Student: The target is a fimbrial protein from Serratia.

Target sequence: MGQNMISLGGLLMTLLVASSWVGAAENFKLHGALVAEPCSLEAGDESIELDFGSVVDKYLYQHQRTNSKAFSLRLADCDTSLGKTVKISFGGVESLALPGLLALTDGSLAKGIAVGFETSAGQTLGLNAWSPREALINGDNTVALQAYIQAEPDAIANRNILLGTFYAIATFSLQYE

Starting binder sequence: QRIATFLLIIRAPPSSYGDGKVEPVTEDQYKDLYAELKRITKDESEEVKEELKKEFEKIMKKMKEQ

Computed backbone of the complex, before any changes:
């Protein structure tokens, strides 16, 4: 039997079909998945910068934490046929001294503090935990959240909170259902 | 279920008694933040890592413009 016709033609067709399927599937499915999400995050909201301003160590020694600073995620063009609810989780390096709070980045000058997250109702939202679900409406939705700075218990007890520039980095994830 | 993942960067100025301005991010701070990004995303897919890296670069560009 002539193996040359079947094997050569079949291999080329298989390679072309595999390449076309992978390429077409990636281009078509990837674009569809990116476009087909229940909501669009507003431009500039894909990454959020929180600026707590100046933190006063005297306030932390007296109250252990700052007041919460509100922020929000704007979800545009939501289609509730694609997803009726949303929940959010923050991921990052947990503070060893304050479980569930976000540790500062190693290059920070400030010491003895960590960043906490809350729902808008003030419910604690630990790192790597999911918020309660919120219902979506068709069109624009806002997920309201809060963040605060908390002093570590040992830093309070030893009076060695160090103020200075600090940074912290986290991921945040939206899960639709 | 659909999960979309993004970045949050938090910063504060040097002192409550100063003028409160946040300085532009330095090269050393950039490196420290990037190392932290790699740590917190180590278990993500390569596609998510690349998307988060692009978002990180956008934020750093904005912080250097301050």
């Amino acid at each position: 039997m002539g193996q040359n016709m079947i094997s050569l033609g079949g291999l080329l067709m298989t390679l072309l079909v595999a390449s076309s399927w992978v390429g077409a599937a990636e281009n078509f499915k990837l674009h569809g998945a990116l476009v087909a999400e229940p909501c669009s995050l507003e431009a500039g909201d894909e990454s959020i910068e929180l600026d707590f301003g100046s933190v006063v160590d005297k306030y932390l020694y007296q109250h252990q934490r700052t007041n919460s600073k509100a922020f929000s995620l704007r979800l545009a063009d939501c289609d509730t046929s694609l997803g009726k609810t949303v929940k959010i989780s923050f991921g990052g390096v947990e503070s060893l001294a304050l479980p569930g709070l976000l540790a500062l980045t190693d290059g920070s000058l400030a010491k003895g503090i960590a960043v906490g997250f809350e729902t808008s109702a003030g419910q604690t939202l630990g790192l790597n935990a999911w918020s309660p679900r919120e219902a979506l409406i068709n069109g624009d939705n806002t997920v309201a959240l809060q963040a605060y700075i908390q002093a570590e218990p040992d830093a309070i007890a030893n009076r060695n909170i160090l103020l200075g520039t600090f940074y912290a980095i986290a991921t945040f994830s939206l899960q639709y259902e | 279920q659909r999960i979309a993942t993004f970045l949050l960067i938090i910063r504060a100025p040097p002192s409550s008694y100063g003028d409160g301005k946040v300085e532009p991010v330095t090269e050393d701070q950039y490196k420290d933040l990037y190392a932290e990004l790699k740590r917190i995303t180590k278990d993500e897919s390569e596609e998510v890592k690349e998307e988060l890296k692009k978002e990180f670069e956008k934020i750093m560009k904005k912080m250097k413009e301050q």

Tutor: Every structure and every effect on binding described here comes from computation, not measurement.

Student: What happens with the binder replacements I10→F and L33→M?

Tutor: They are predicted to diminish binding, so the starting design remains the template, the one we build on. Binder I10 sits against target L50, V115 and F117, while L33, on the binder's first helix, meets target T105, Y167 and I169. The new design cannot be placed reliably. Phenylalanine may crowd its pocket, but either replacement could be responsible.

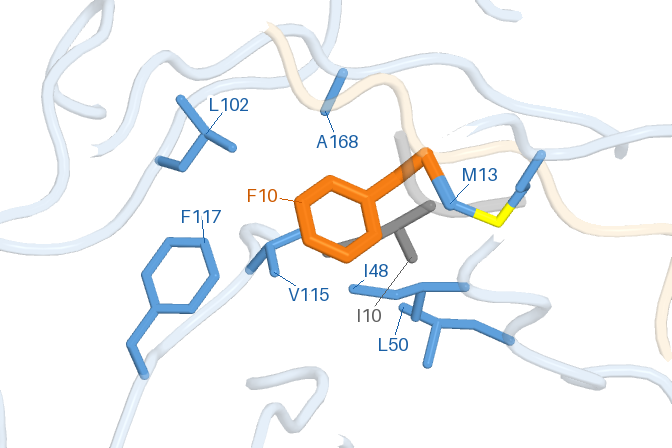
I10→F near target L50, V115 and F117, with the old side chain gray, the new one orange and target residues blue. The close-ups each come from a single predicted structure, whose polar contacts are dashed; a bond that most other predictions lack is treated as absent in the text.

Student: What about A12→G, in the binder's strand?

Tutor: This is predicted to boost binding and becomes the template. Glycine keeps the backbone hydrogen bond to target F166, although alanine's packing there goes, and binder R11 gains a salt bridge to target D51. Removing the methyl group may let the strand settle more comfortably.

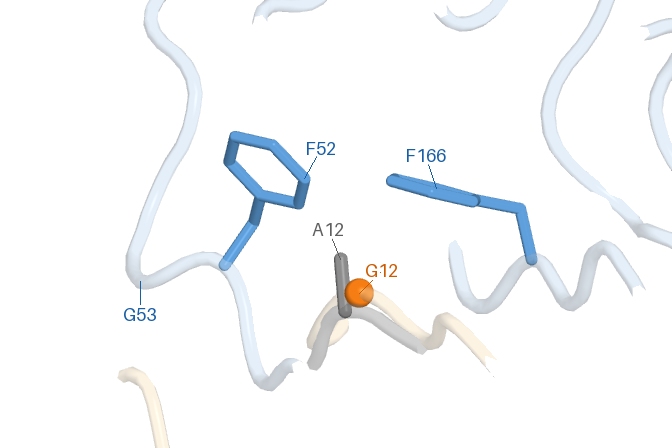
A12→G beside target F52, G53 and F166.

Student: And L8→W with I40→Y?

Tutor: Predicted binding diminishes sharply, and no dependable pose emerges. In the template, binder L8 nestles among target I48, L50, F90, F117 and F172, and binder I40 lies against target G92 and I169 through T171. Large aromatic rings may overfill these spaces, though their effects cannot be separated.

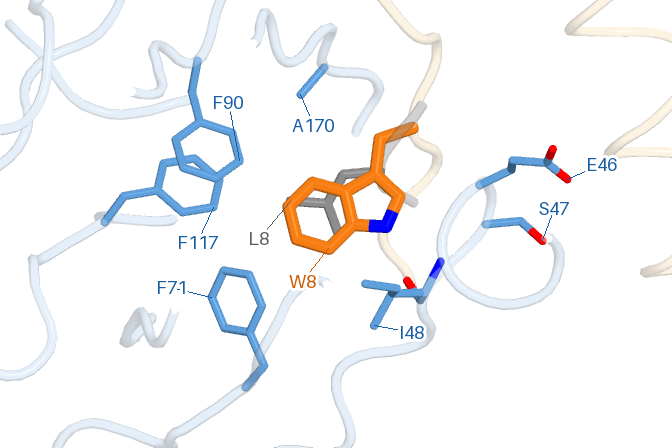
L8→W among target I48, F71, F90 and F117.

Student: How does the design with I9→R and E55→N fare?

Tutor: It is predicted to diminish binding greatly. Binder I9 had backbone bonds to target I48 and L50 and touched target I169; binder E55 touched target E46. The new contacts are too uncertain to describe. Putting a charge beside hydrophobic I169 is one plausible cost.

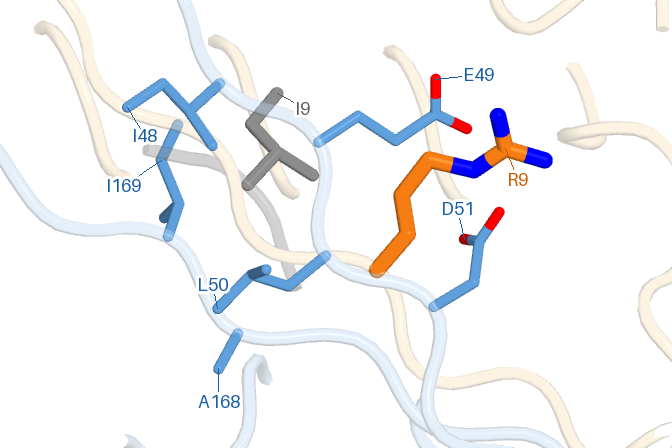
I9→R laid onto the earlier design's pose, near target I48, L50 and I169.

Student: What do P13→A and V22→I do?

Tutor: Together they are predicted to boost binding strongly, and both enter the template. Binder P13 rested against target F52 and G53, whereas alanine forms backbone hydrogen bonds with target G53 and V55. Unlike proline, it has a backbone NH to donate, which probably helps extend the strand pairing. In the binder's loop, I22 reaches target G53, where valine had no lasting contact, and binder P14 now meets target A110 and I113. Neither replacement can take sole credit.

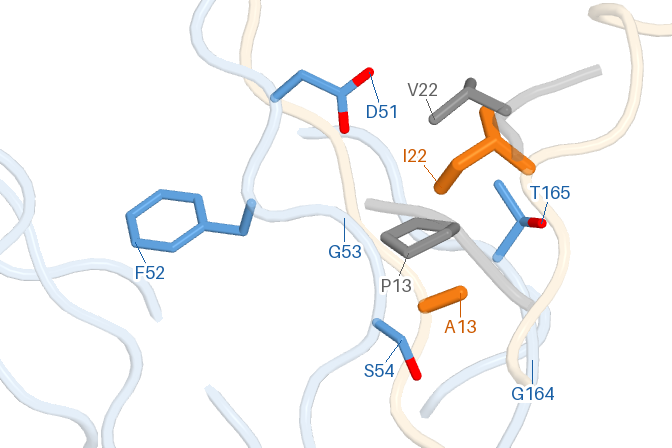
P13→A and V22→I around target F52, G53 and S54.

Student: What comes of R11→S with E55→Q?

Tutor: Binding is predicted to diminish. Serine keeps the backbone bonds and the contact with target Y167 but loses the salt bridge to target D51. Glutamine removes a like-charge approach to target E46, yet gives up a hydrogen bond to target S47. Either loss could matter.

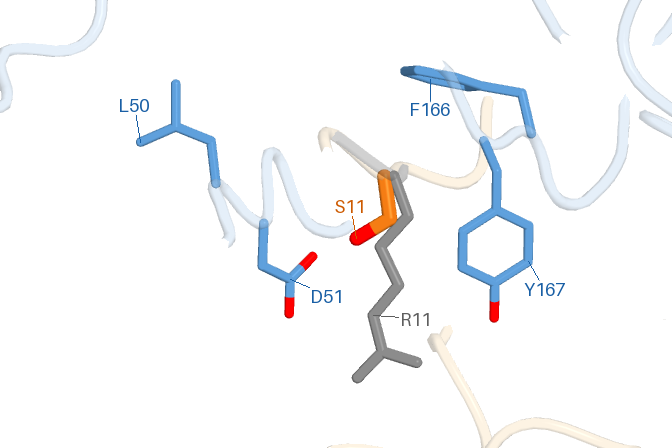
R11→S beside target D51 and Y167.

Student: And R11→H alone?

Tutor: That too is predicted to diminish binding. Histidine hydrogen-bonds to target E49 and still touches target D51 and Y167, but makes no salt bridge. Both replacements of binder R11 lose that bridge, suggesting that a positive charge suits this acidic patch.

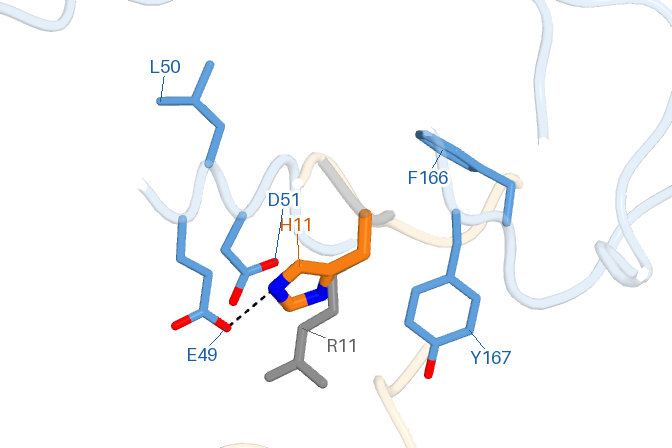
R11→H near target E49, D51 and Y167.

Student: What does F6→Y do?

Tutor: Predicted binding is about unchanged, so the template keeps phenylalanine. Either ring contacts target L41, E46, F172 and L174, with the same backbone bond to F172. The site appears to accommodate the hydroxyl without rewarding it.

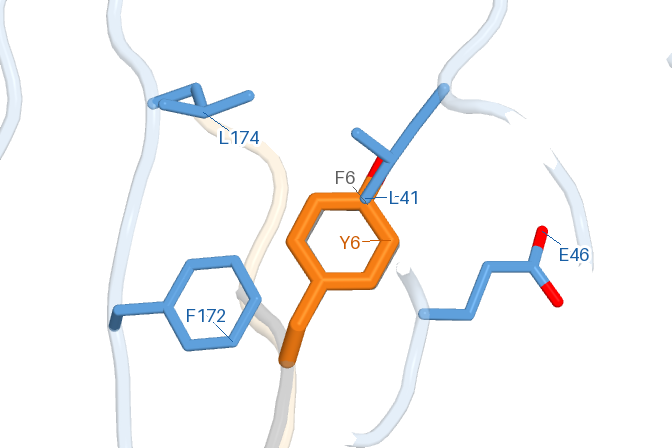
F6→Y among target L41, E46, F172 and L174.

Student: How about P14→S?

Tutor: It makes little difference to predicted binding, and proline stays. Serine gives up nonpolar contacts with target A110, I113 and F166 but adds hydrogen bonds to the backbone of target L162 and G164. The gains and losses may roughly cancel.

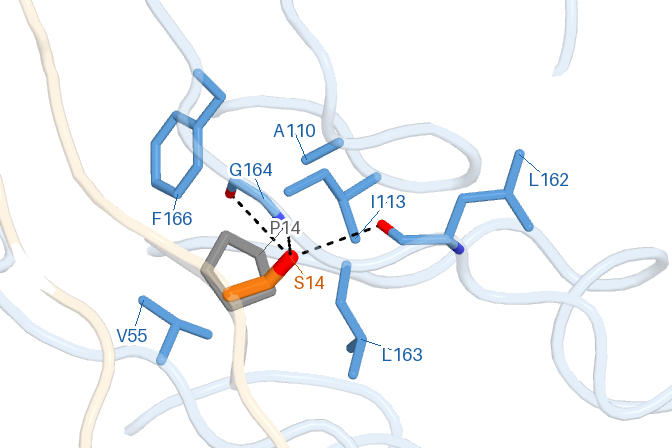
P14→S near target A110, I113, L162 and G164.

Student: And A4→L?

Tutor: Binding is predicted to hold steady, leaving the template as it is. Leucine retains the backbone bond to target L174 and reaches target Y176. There seems to be room for a larger side chain, but the extra contact brings no clear benefit.

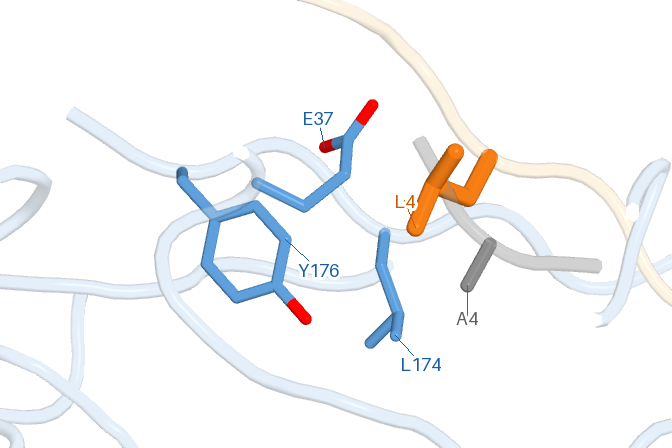
A4→L beside target E37, L174 and Y176.

Student: What if L7→I is combined with I40→L?

Tutor: The design is predicted to bind about as well as the template and is not carried forward. Binder position 7 trades contact with target I169 for S47, keeping its backbone bond to I48. Binder L40 touches the same residues as isoleucine did. These swaps preserve size and hydrophobicity, which may explain the tolerance.

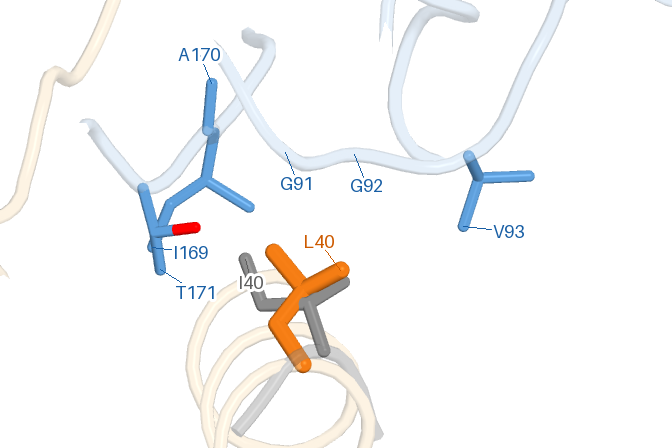
I40→L near target G92, I169, A170 and T171.

Student: What follows from L33→K and E55→S?

Tutor: They are predicted to diminish binding substantially. Lysine still lies against target Y167 and I169 but loses T105, while serine loses the hydrogen bond to target S47 and only grazes that area. Binder L7 and I9 also lose contact with target I169. A charge may unsettle this hydrophobic cluster, though the serine could contribute.

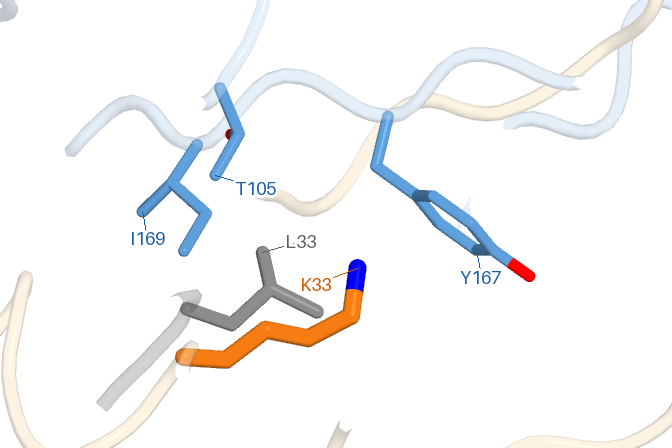
L33→K beside target T105, Y167 and I169.

Student: How does S15→P turn out?

Tutor: The prediction is diminished binding. Binder S15 hydrogen-bonds to target S54 and pairs with the backbone of target V55 and D57; proline merely touches target L163. Binder A13 loses its bond to target V55 too. Lacking both a hydroxyl and a backbone NH, proline probably frays this end of the strand.

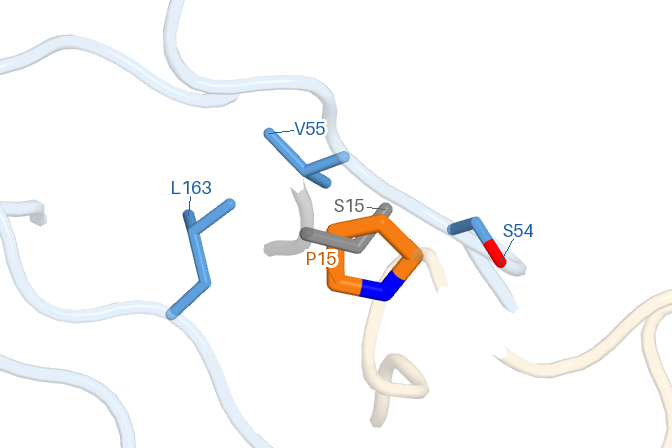
S15→P near target S54, V55 and L163.

Student: And G12→W together with M63→W?

Tutor: This pair is predicted to diminish binding severely. Binder W12 adds contacts with target L50, F52 and I149, but binder L7 and I9 lose backbone bonds to target I48 and L50, respectively. Binder position 63 touches target Y167 either way. Bulk at position 12 may pry the strands apart, although this design does not isolate it.

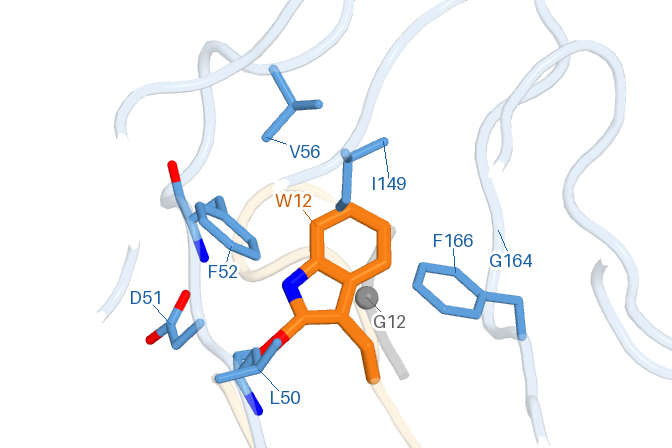
G12→W among target L50, F52, I149 and F166.

Student: What about L7→Y by itself?

Tutor: Predicted binding diminishes steeply. Tyrosine keeps leucine's contacts with target I48 and I169 and adds S47, but binder F56 loses target I169 and binder F6 loses target L174. Since isoleucine was tolerated here, the larger ring may be displacing its neighbours.

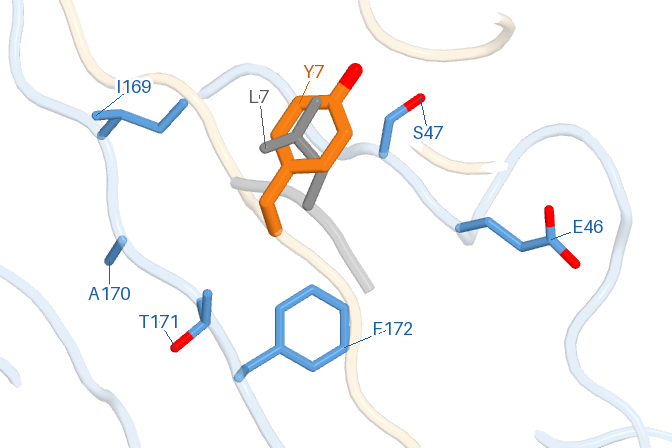
L7→Y near target S47, I169 and T171.

Student: What is the effect of I3→V with D32→V?

Tutor: Binding is predicted to stay much the same, and neither is kept. Binder V3 still touches target Q175. Binder D32 had hydrogen bonds to target T105, D106 and G107, whereas valine simply rests against D106. Those bonds appear dispensable, at least in this pairing.

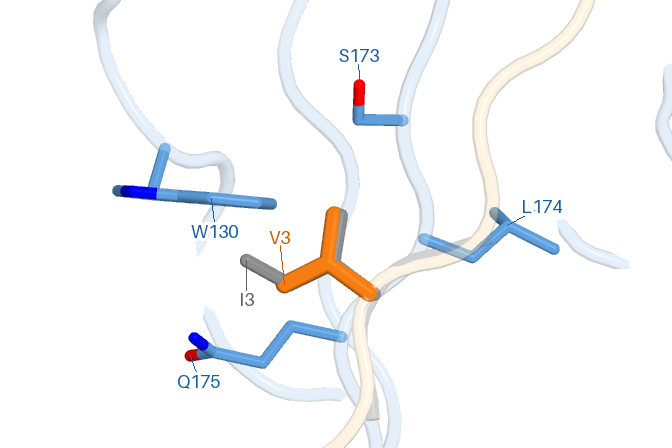
I3→V beside target W130, S173 and Q175.

Student: And Q1→H?

Tutor: No appreciable change in binding is predicted, so glutamine remains. Neither residue makes a persistent target contact from this tip of the binder, which fits the result.

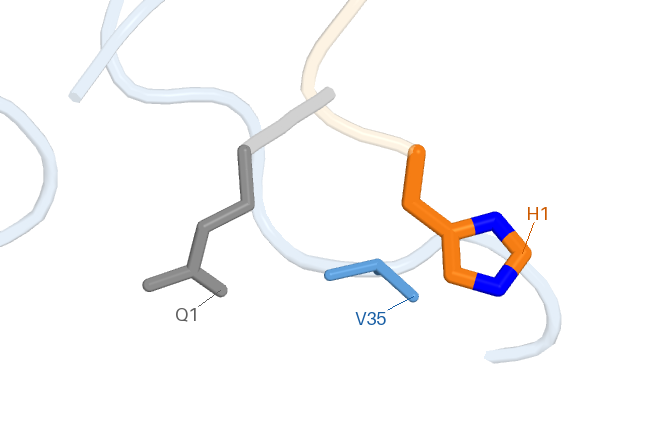
Q1→H near target V35, with the old binder laid onto the new pose.

Student: What happens with E36→L and F56→H?

Tutor: They are predicted to diminish binding markedly. In the template, binder E36 lies against target V93 and I169, and binder F56 also meets I169. A smaller, more polar histidine might weaken that cluster, but without a trustworthy pose the contacts cannot settle the cause.

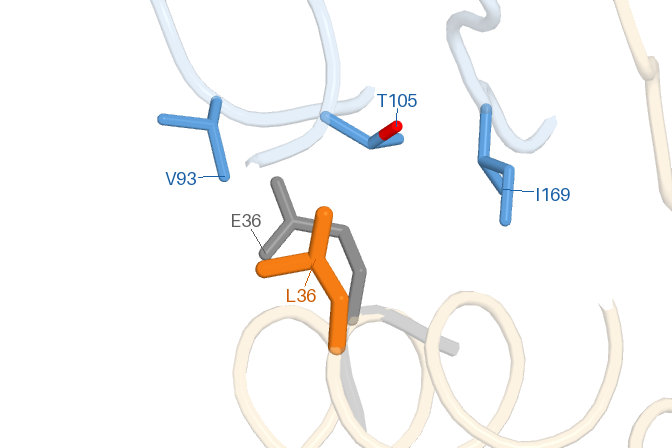
E36→L beside target V93, T105 and I169.

Student: Which design is best overall?

Tutor: The template carrying A12→G, P13→A and V22→I, which together are predicted to boost binding greatly over the start.

Its sequence is: QRIATFLLIIRGAPSSYGDGKIEPVTEDQYKDLYAELKRITKDESEEVKEELKKEFEKIMKKMKEQ

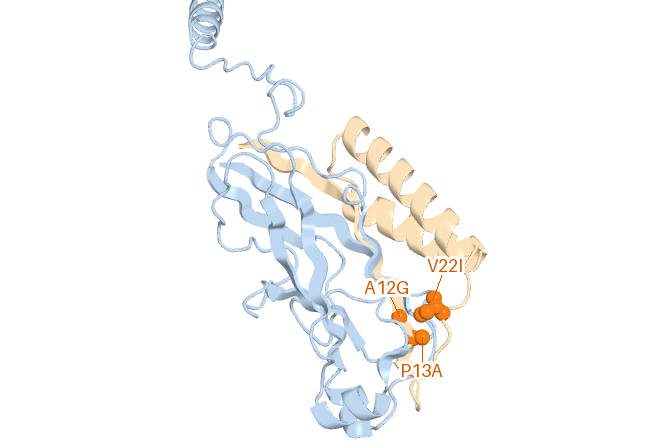
The whole final complex, with the target pale blue, the binder pale orange and side chains that differ from the start as orange spheres.

Student: So what does this target want from a binder?

Tutor: The predictions favor a long strand, binder positions 2 through 15, hydrogen-bonded to target backbone on both sides. Along it they favor an aromatic ring at 6, medium aliphatic side chains at 7 through 10, and arginine at 11 facing target D51. Glycine suits 12, alanine suits 13 when accompanied by isoleucine at 22, proline or serine serves at 14, and serine maintains the pairing at 15. From the helices, hydrophobic binder residues 33, 37, 40 and 56 cover the patch around target I169. Binder positions 1, 3, 4 and 32 look more forgiving.

The predictions argue against tyrosine at binder position 7, losing the charge at 11, and proline at 15. Less certainly, because the replacements came in pairs, they also disfavor large rings at 8, 10, 12 and 40, positive charges at 9 and 33, and histidine at 56. Added side-chain contacts appear to be worth little if they cost the strand its backbone pairing.